Student: Which surface does the binder cover? The target is a bacterial polymer-forming cytoskeletal protein, possibly just one domain of it, and the binder is a 66-residue minibinder.

Target sequence: MADKRADGDIIAFLGRGTEFDGKLIIKGSIRIDGEFKGEILGSGTLIIGEGANVEADIAVDNLLIFGGVKGNCHIGERVEICSTGKLVGNLKTPAFIVQEGATFDGDCQMGSKTARESLEEG

Starting binder: SKLKASFEENGDSASAYFSVRNKNGELLEPRITLETKKPSQRKMFLKMGEQMKEMLKKMEEEAKNQ

Structure prediction before any mutation:
Amino acid sequence: MADKRADGDIIAFLGRGTEFDGKLIIKGSIRIDGEFKGEILGSGTLIIGEGANVEADIAVDNLLIFGGVKGNCHIGERVEICSTGKLVGNLKTPAFIVQEGATFDGDCQMGSKTARESLEEG
Amino acid sequence: SKLKASFEENGDSASAYFSVRNKNGELLEPRITLETKKPSQRKMFLKMGEQMKEMLKKMEEEAKNQ
Repeated sequence: MADKRADGDIIAFLGRGTEFDGKLIIKGSIRIDGEFKGEILGSGTLIIGEGANVEADIAVDNLLIFGGVKGNCHIGERVEICSTGKLVGNLKTPAFIVQEGATFDGDCQMGSKTARESLEEG
Repeated sequence: SKLKASFEENGDSASAYFSVRNKNGELLEPRITLETKKPSQRKMFLKMGEQMKEMLKKMEEEAKNQ
């Protein structure tokens, strides 16, 4: 495991057994350990902890999934589904890593451009 | 270093913004906005504020130990 997880540098939001329904906008890094429904937007890194369940449209730079995610993900840099992680839905990201044991059920678009084209109709 | 928390209500919708500035006036990370239309969810604004304060306190303690 790389020290880049930096648990001491990351704010955990929603402990296990708690839930939030709404919009979360972030700049920086945050971890979700509970249940979230709605939208997550921002720049930086979003970590979905083991045991967490997120049903949301997600747009961040980096997404690291140890728990469950359902929804459409528009990721600017990288998605990694770790061995305990599960992603259900459509994903657009320039880099997609799936660890041994992870689950992905959906479509992934990995284009050469990630910025403007995801919002502009072809 | 100072924590800033702003709270706003508009009808059934409520939001909160959390940030920290250093002594040079620069915004640090993370910066967080929460928004919800469910009144029972507003308690999470307080929990986020507490976690930001705890993070700031921990950072200041580590700086003194260096």

Tutor: It covers an exposed strand edge and the hydrophobic patch beside it. All structures and outcomes here are computed, not measured. The binder's third strand pairs with the target's backbone at K23, I25 and K27, while side chains from that strand and the binder's helix lie against target I11, F13, F20, L24 and I30.

Student: Taking the starting binder as the parent sequence, what does E29F/E35R do?

Tutor: The modelled interface deteriorates sharply. In the parent's third strand, E29 rests against target K27 and G28, and E35 pairs its backbone with target K23. The mutant has no reliable placement. Removing two acids near target lysines and adding an arginine may be electrostatically costly, but the mutations cannot be judged separately.

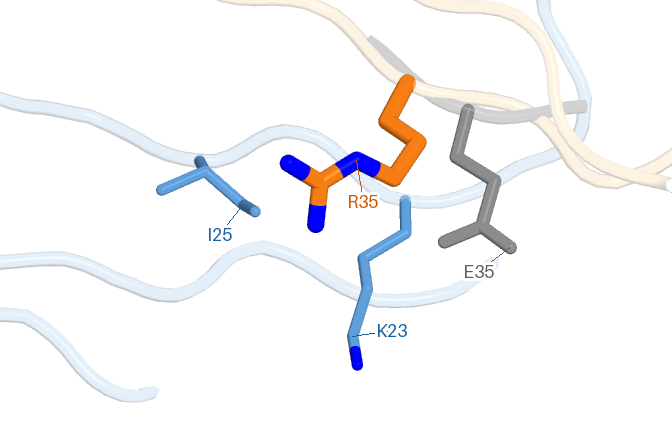
E35R beside target K23 and I25, with the old side chain gray, the new one orange and target residues blue. Here and below, any dashes link polar atoms that lie close in one sampled model; only those that persist from model to model count as bonds in the text.

Student: How does T36I/M55I fare?

Tutor: It ranks far lower. T36, in the loop after the third strand, lies against target F20 and hydrogen-bonds to the backbone of target D21, while M55 in the helix only grazes target I11. No dependable complex emerges. Isoleucine lacks threonine's hydroxyl, a possible cause, though M55I could contribute.

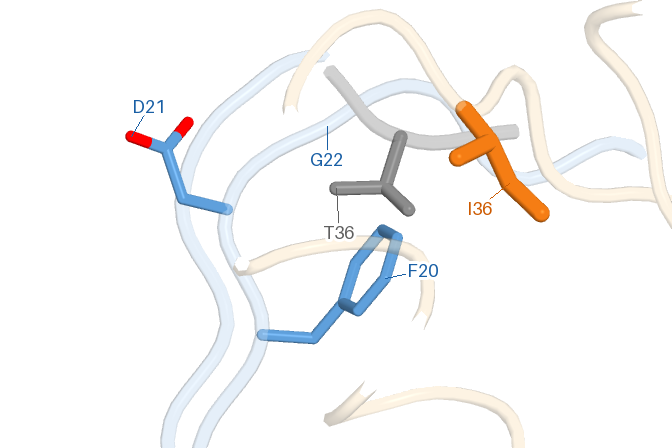
T36I with target F20, D21 and G22.

Student: And Q41L?

Tutor: It is predicted to be very damaging. Q41, in the helix, leans on target F20 and hydrogen-bonds to the backbone of target D21. Leucine's side chain cannot make that bond, and the binder's position becomes uncertain. This parent sequence may depend on the bond to hold its helix in place.

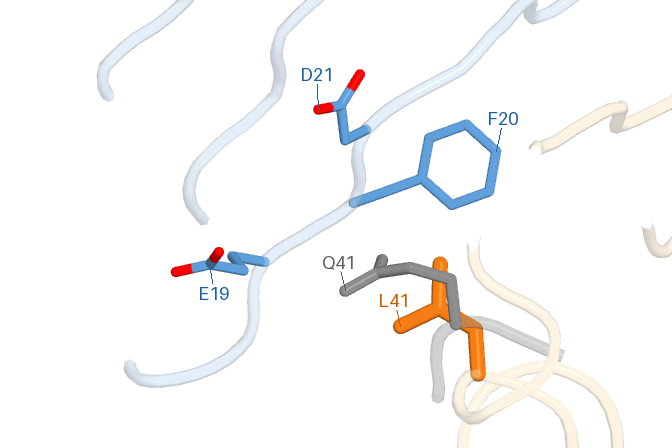
Q41L with target E19, F20 and D21.

Student: What about T33V/M52V?

Tutor: The calculation strongly disfavors it. T33 pairs its backbone with target I25 and rests against that residue, while M52 in the helix brushes target I11. Valine resembles threonine in shape and suits strands, yet no convincing arrangement is found. The lost hydroxyl or the shorter side chain at 52 could be responsible.

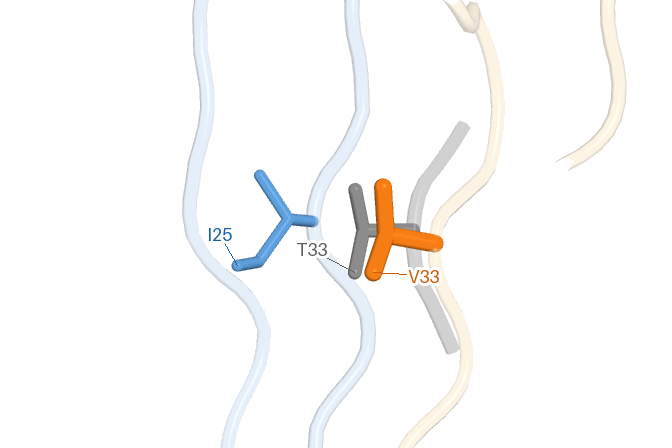
T33V next to target I25.

Student: What happens with I32E/M52Q?

Tutor: That mutant is predicted to bind much more weakly. I32, in the third strand, meets target I30, and M52 lies at the edge of target I11. The mutant does not dock reliably. Burying a charge against a hydrophobic patch is usually expensive, so I32E is a plausible culprit, although M52Q also adds polarity.

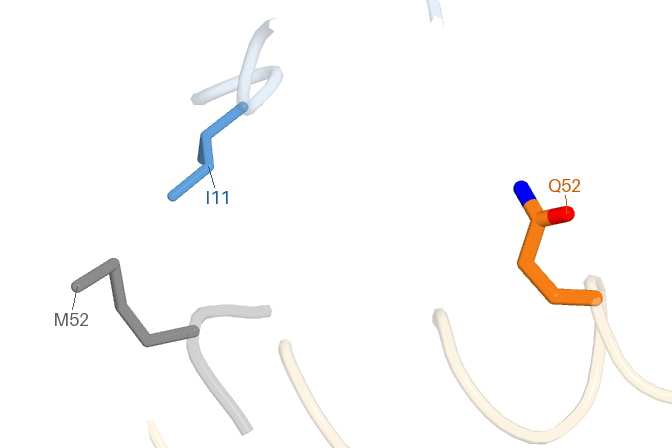
M52Q near target I11, with the mutant laid onto the earlier design's pose.

Student: What does M55E do?

Tutor: It is predicted to be tolerated, with no clear gain. Where methionine skims target I11, glutamate lies against target I11 and A12, and binder M59 also reaches I11. These extra contacts do not lift the ranking, so the parent sequence stays.

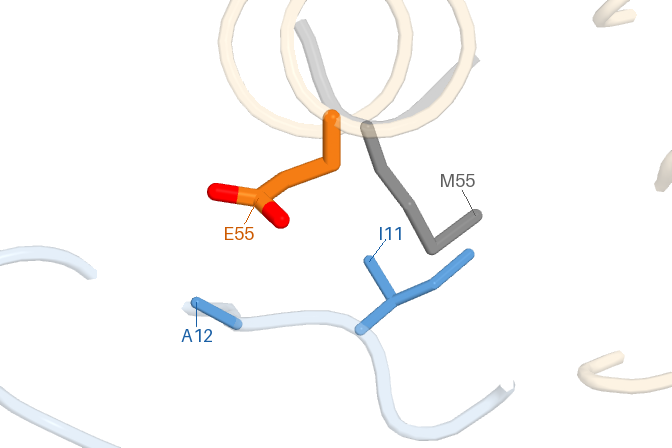
M55E with target I11 and A12, with the old binder laid onto the new pose.

Student: And R31K?

Tutor: It probably ranks lower, though there is some doubt. Both residues pair their backbone with target K27, but lysine loses arginine's additional packing against it. Binder P30 picks up target G28, which apparently does not compensate. The mutation is dropped.

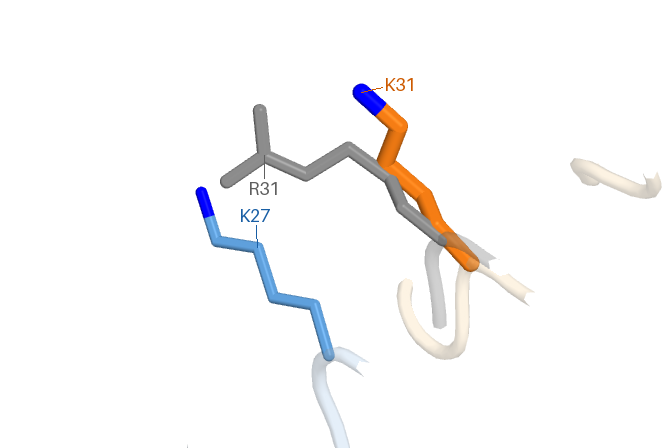
R31K beside target K27.

Student: How about P30E?

Tutor: The modelled interface improves. Proline, in the third strand, contacts only target I11. Glutamate keeps that contact, adds target G28, S29 and I30, and hydrogen-bonds to the backbone of S29. Elsewhere, binder A16 and F18 reach target F13, and binder I32 reaches target L24, although E29 and R31 give up their packing around target K27. Proline is rigid and lacks a backbone NH, so replacing it may let the strand settle better. This mutant becomes the parent sequence.

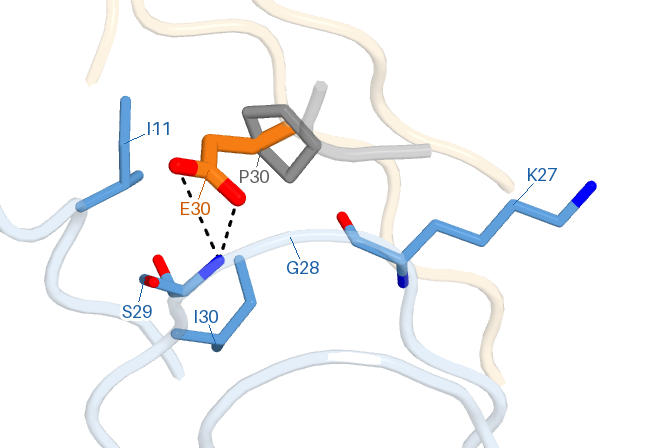
P30E with target I11, K27, G28, S29 and I30.

Student: On that parent, what does E35L do?

Tutor: The ranking is essentially unchanged, and the mutation is not kept. Leucine preserves the backbone pairing and packing with target K23, while losing glutamate's contact with target I25. That suggests the backbone matters more here than the negative charge.

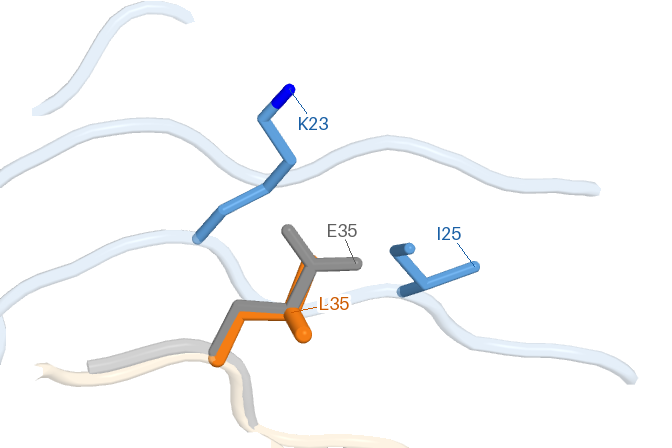
E35L with target K23 and I25.

Student: What about Q41L/K57E?

Tutor: It is strongly disfavored by the calculation. In this parent, Q41 hydrogen-bonds to the backbones of target E19 and D21 and rests on target F20, whereas K57 in the helix has no lasting target contact. The mutant finds no trustworthy fit. This echoes Q41L alone, although the charge reversal may also matter.

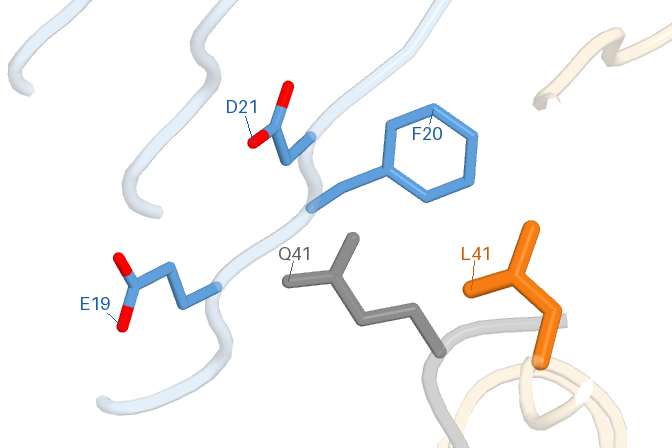
Q41L alongside target E19, F20 and D21.

Student: And L28M/T33V?

Tutor: The modelled interface deteriorates badly. L28, in the third strand, hardly meets target D9, and T33 pairs with target I25. The mutant cannot be positioned with confidence. Both mutants containing T33V fare poorly, which casts suspicion on it, but each carries a second mutation.

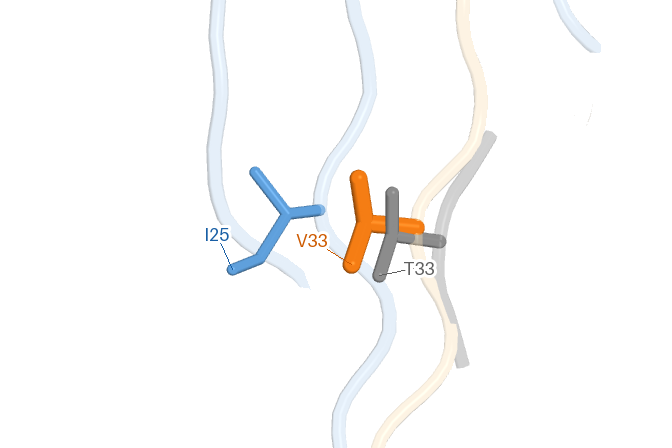
T33V beside target I25.

Student: How does F45A turn out?

Tutor: It is predicted to bind far more weakly. The F45 ring extends from the helix onto target F13 and L14, while alanine only brushes target F20. Binder A16 and F18 lose target F13, and binder E30 loses target I30. New contacts, from binder V20 to target I10 and binder I32 to target A12, do not make up for this. The large ring probably holds the hydrophobic cluster together.

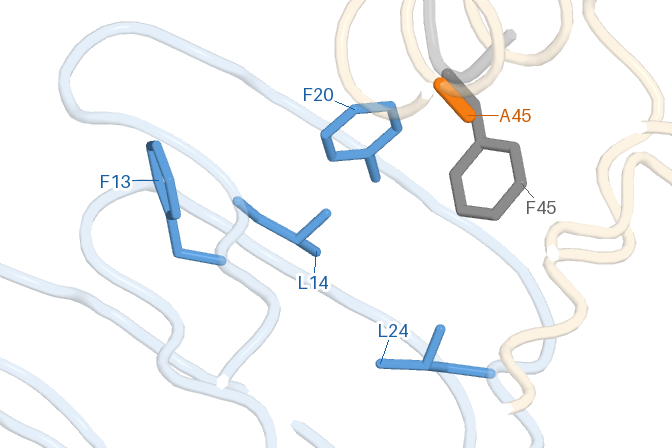
F45A with target F13, L14, F20 and L24.

Student: What does V20Y/M55E do?

Tutor: It is predicted to be advantageous. V20, in the binder's second strand, makes no persistent target contact, but the larger tyrosine reaches target I11. Position 55 has no stable contact before or after. Since M55E alone is neutral in the starting binder, the ring is the likelier source of the gain, though V20Y is not isolated. Both mutations enter the parent sequence.

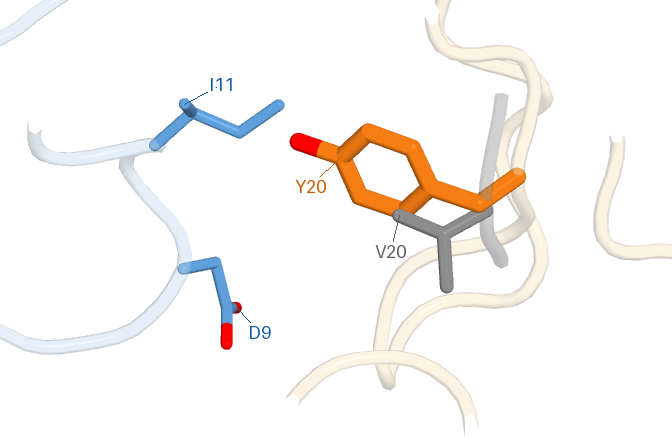
V20Y with target D9 and I11.

Student: What does Q41L do in this parent sequence?

Tutor: Here it is predicted to be tolerated, ranking about level. Leucine stays against target F20 but loses the hydrogen bonds to target E19 and D21. Perhaps the added grip on target I11 makes those bonds dispensable, so the same mutation can have different costs in different parents. With nothing gained, Q41 stays.

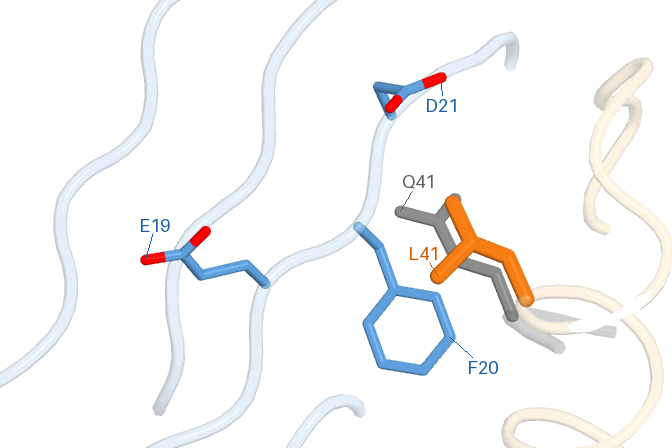
Q41L near target E19, F20 and D21.

Student: And D12N?

Tutor: The calculation shows no real preference. Neither residue in this binder loop holds a contact with the target. Binder Y20 gains a hydrogen bond to the backbone of target D9, without evident benefit, and D12 stays.

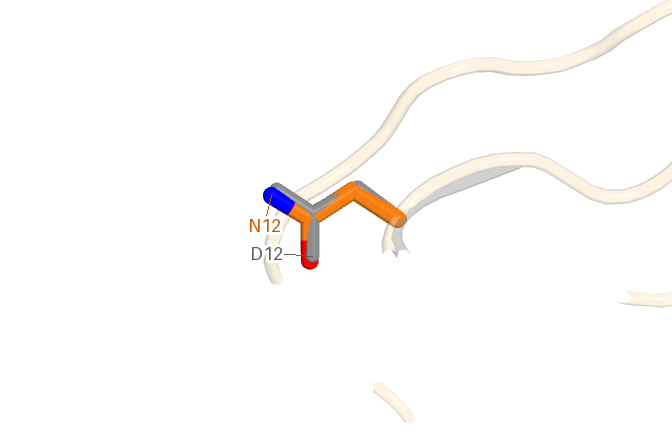
D12N, with no target residue close enough to draw.

Student: What about K2D?

Tutor: Predicted binding is about the same. This position near the binder's N-terminus is away from the target with either charge. The bond from binder Y20 to target D9 appears again, but the parent sequence is retained.

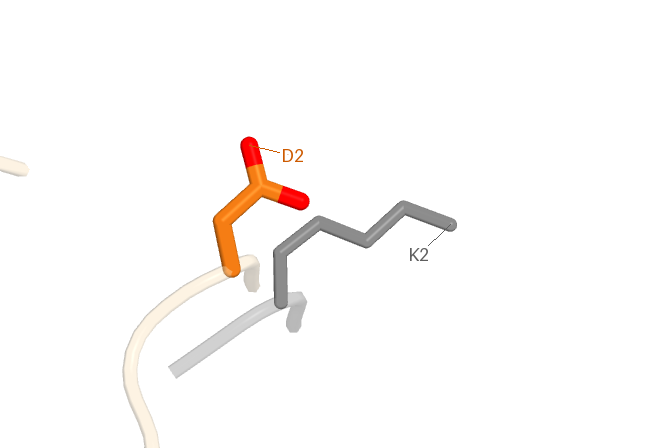
K2D, with no target residue near enough to show.

Student: How does Y20W/I32V do?

Tutor: It ranks about level with the parent and is not adopted. Tryptophan keeps target I11 and hydrogen-bonds to the backbone of target G8. Valine keeps target L24 and I30 but loses target F13, as does binder A16. Around target D9, binder N22 adds a hydrogen bond and L28 adds packing, while binder E26 brings a like charge close. Gains and losses may cancel.

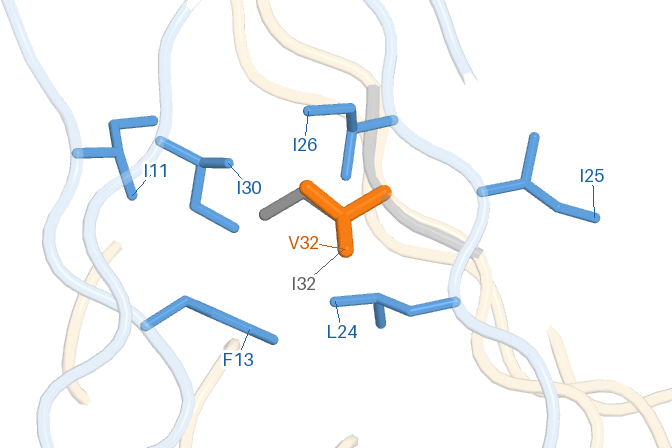
I32V with target I11, F13, L24, I25, I26 and I30.

Student: And E30A/F45Y?

Tutor: That pair is predicted to be severely damaging. Binder E30 lies against target I11, G28 and S29 and bonds to the S29 backbone, while F45 sits on target F13. No credible complex remains. Alanine gives up glutamate's reach, and tyrosine brings a hydroxyl into a hydrophobic cluster, so either or both could be to blame.

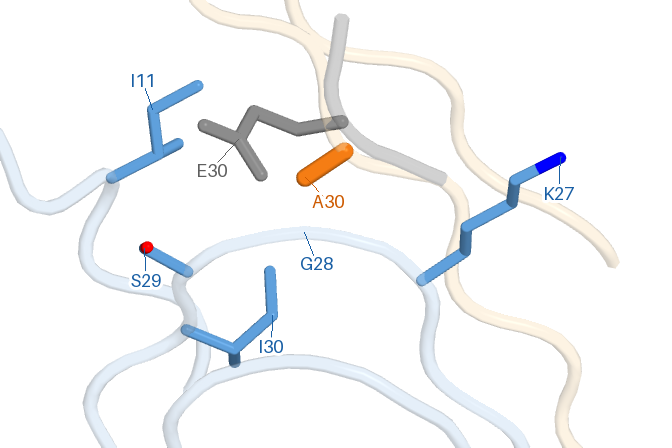
E30A with target I11, K27, G28, S29 and I30.

Student: What does K64E do?

Tutor: The modelled interface neither improves nor deteriorates. Near the end of the binder's helix, neither lysine nor glutamate engages the target consistently, which may be why the charge makes little difference. K64 stays.

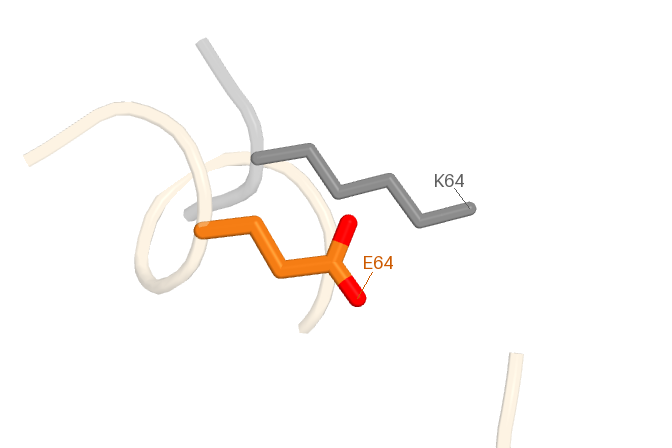
K64E, with no target residue within drawing range.

Student: Which design is best overall?

Tutor: The one carrying V20Y/P30E/M55E. It ranks far higher than the starting binder, and its interface is predicted with confidence.

Its sequence is: SKLKASFEENGDSASAYFSYRNKNGELLEERITLETKKPSQRKMFLKMGEQMKEELKKMEEEAKNQ

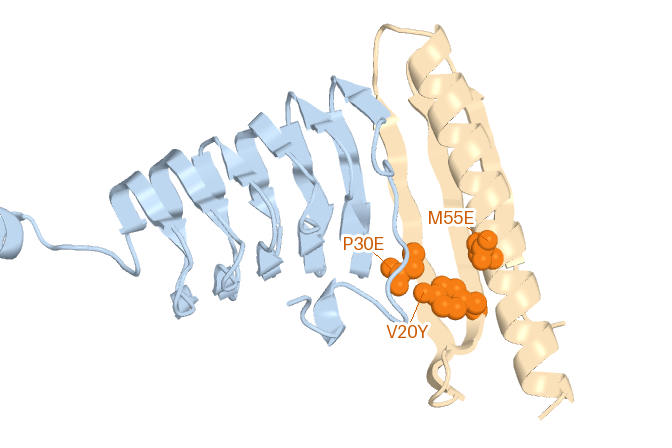
The final complex, with the target pale blue, the binder pale orange and side chains that differ from the start as orange spheres.

Student: So what does this target want from a binder?

Tutor: The predictions favor a strand whose positions 31, 33 and 35 pair with the backbone of target K27, I25 and K23. Arginine is probably preferable to lysine at 31, threonine is the safer choice at 33, and 35 accepts glutamate or leucine. At 30, glutamate is favored over proline, reaching the backbone of target S29.

Beside that strand, they favor hydrophobic cover. Binder I32 and L34 meet target L24, with I32 also on target F13 and I30. Binder A16, F18, F45 and M52 gather around target F13, and M44 and M48 lie on target F20. Position 45 appears to need bulk, with phenylalanine the supported choice, and an aromatic ring at 20 reaches target I11.

At the rim, the favored design has polar side chains. Binder T36 and Q41 bond to the target's backbone around D21, and binder K38 forms a salt bridge with D21. The charges tried at binder positions 2, 12 and 64 matter little.

The predictions argue against shrinking F45, and against removing Q41 before the rest of the interface is secure. A charge at 32, isoleucine at 36, valine at 33, alanine at 30 and tyrosine at 45 also warrant caution, although each appears only alongside another mutation.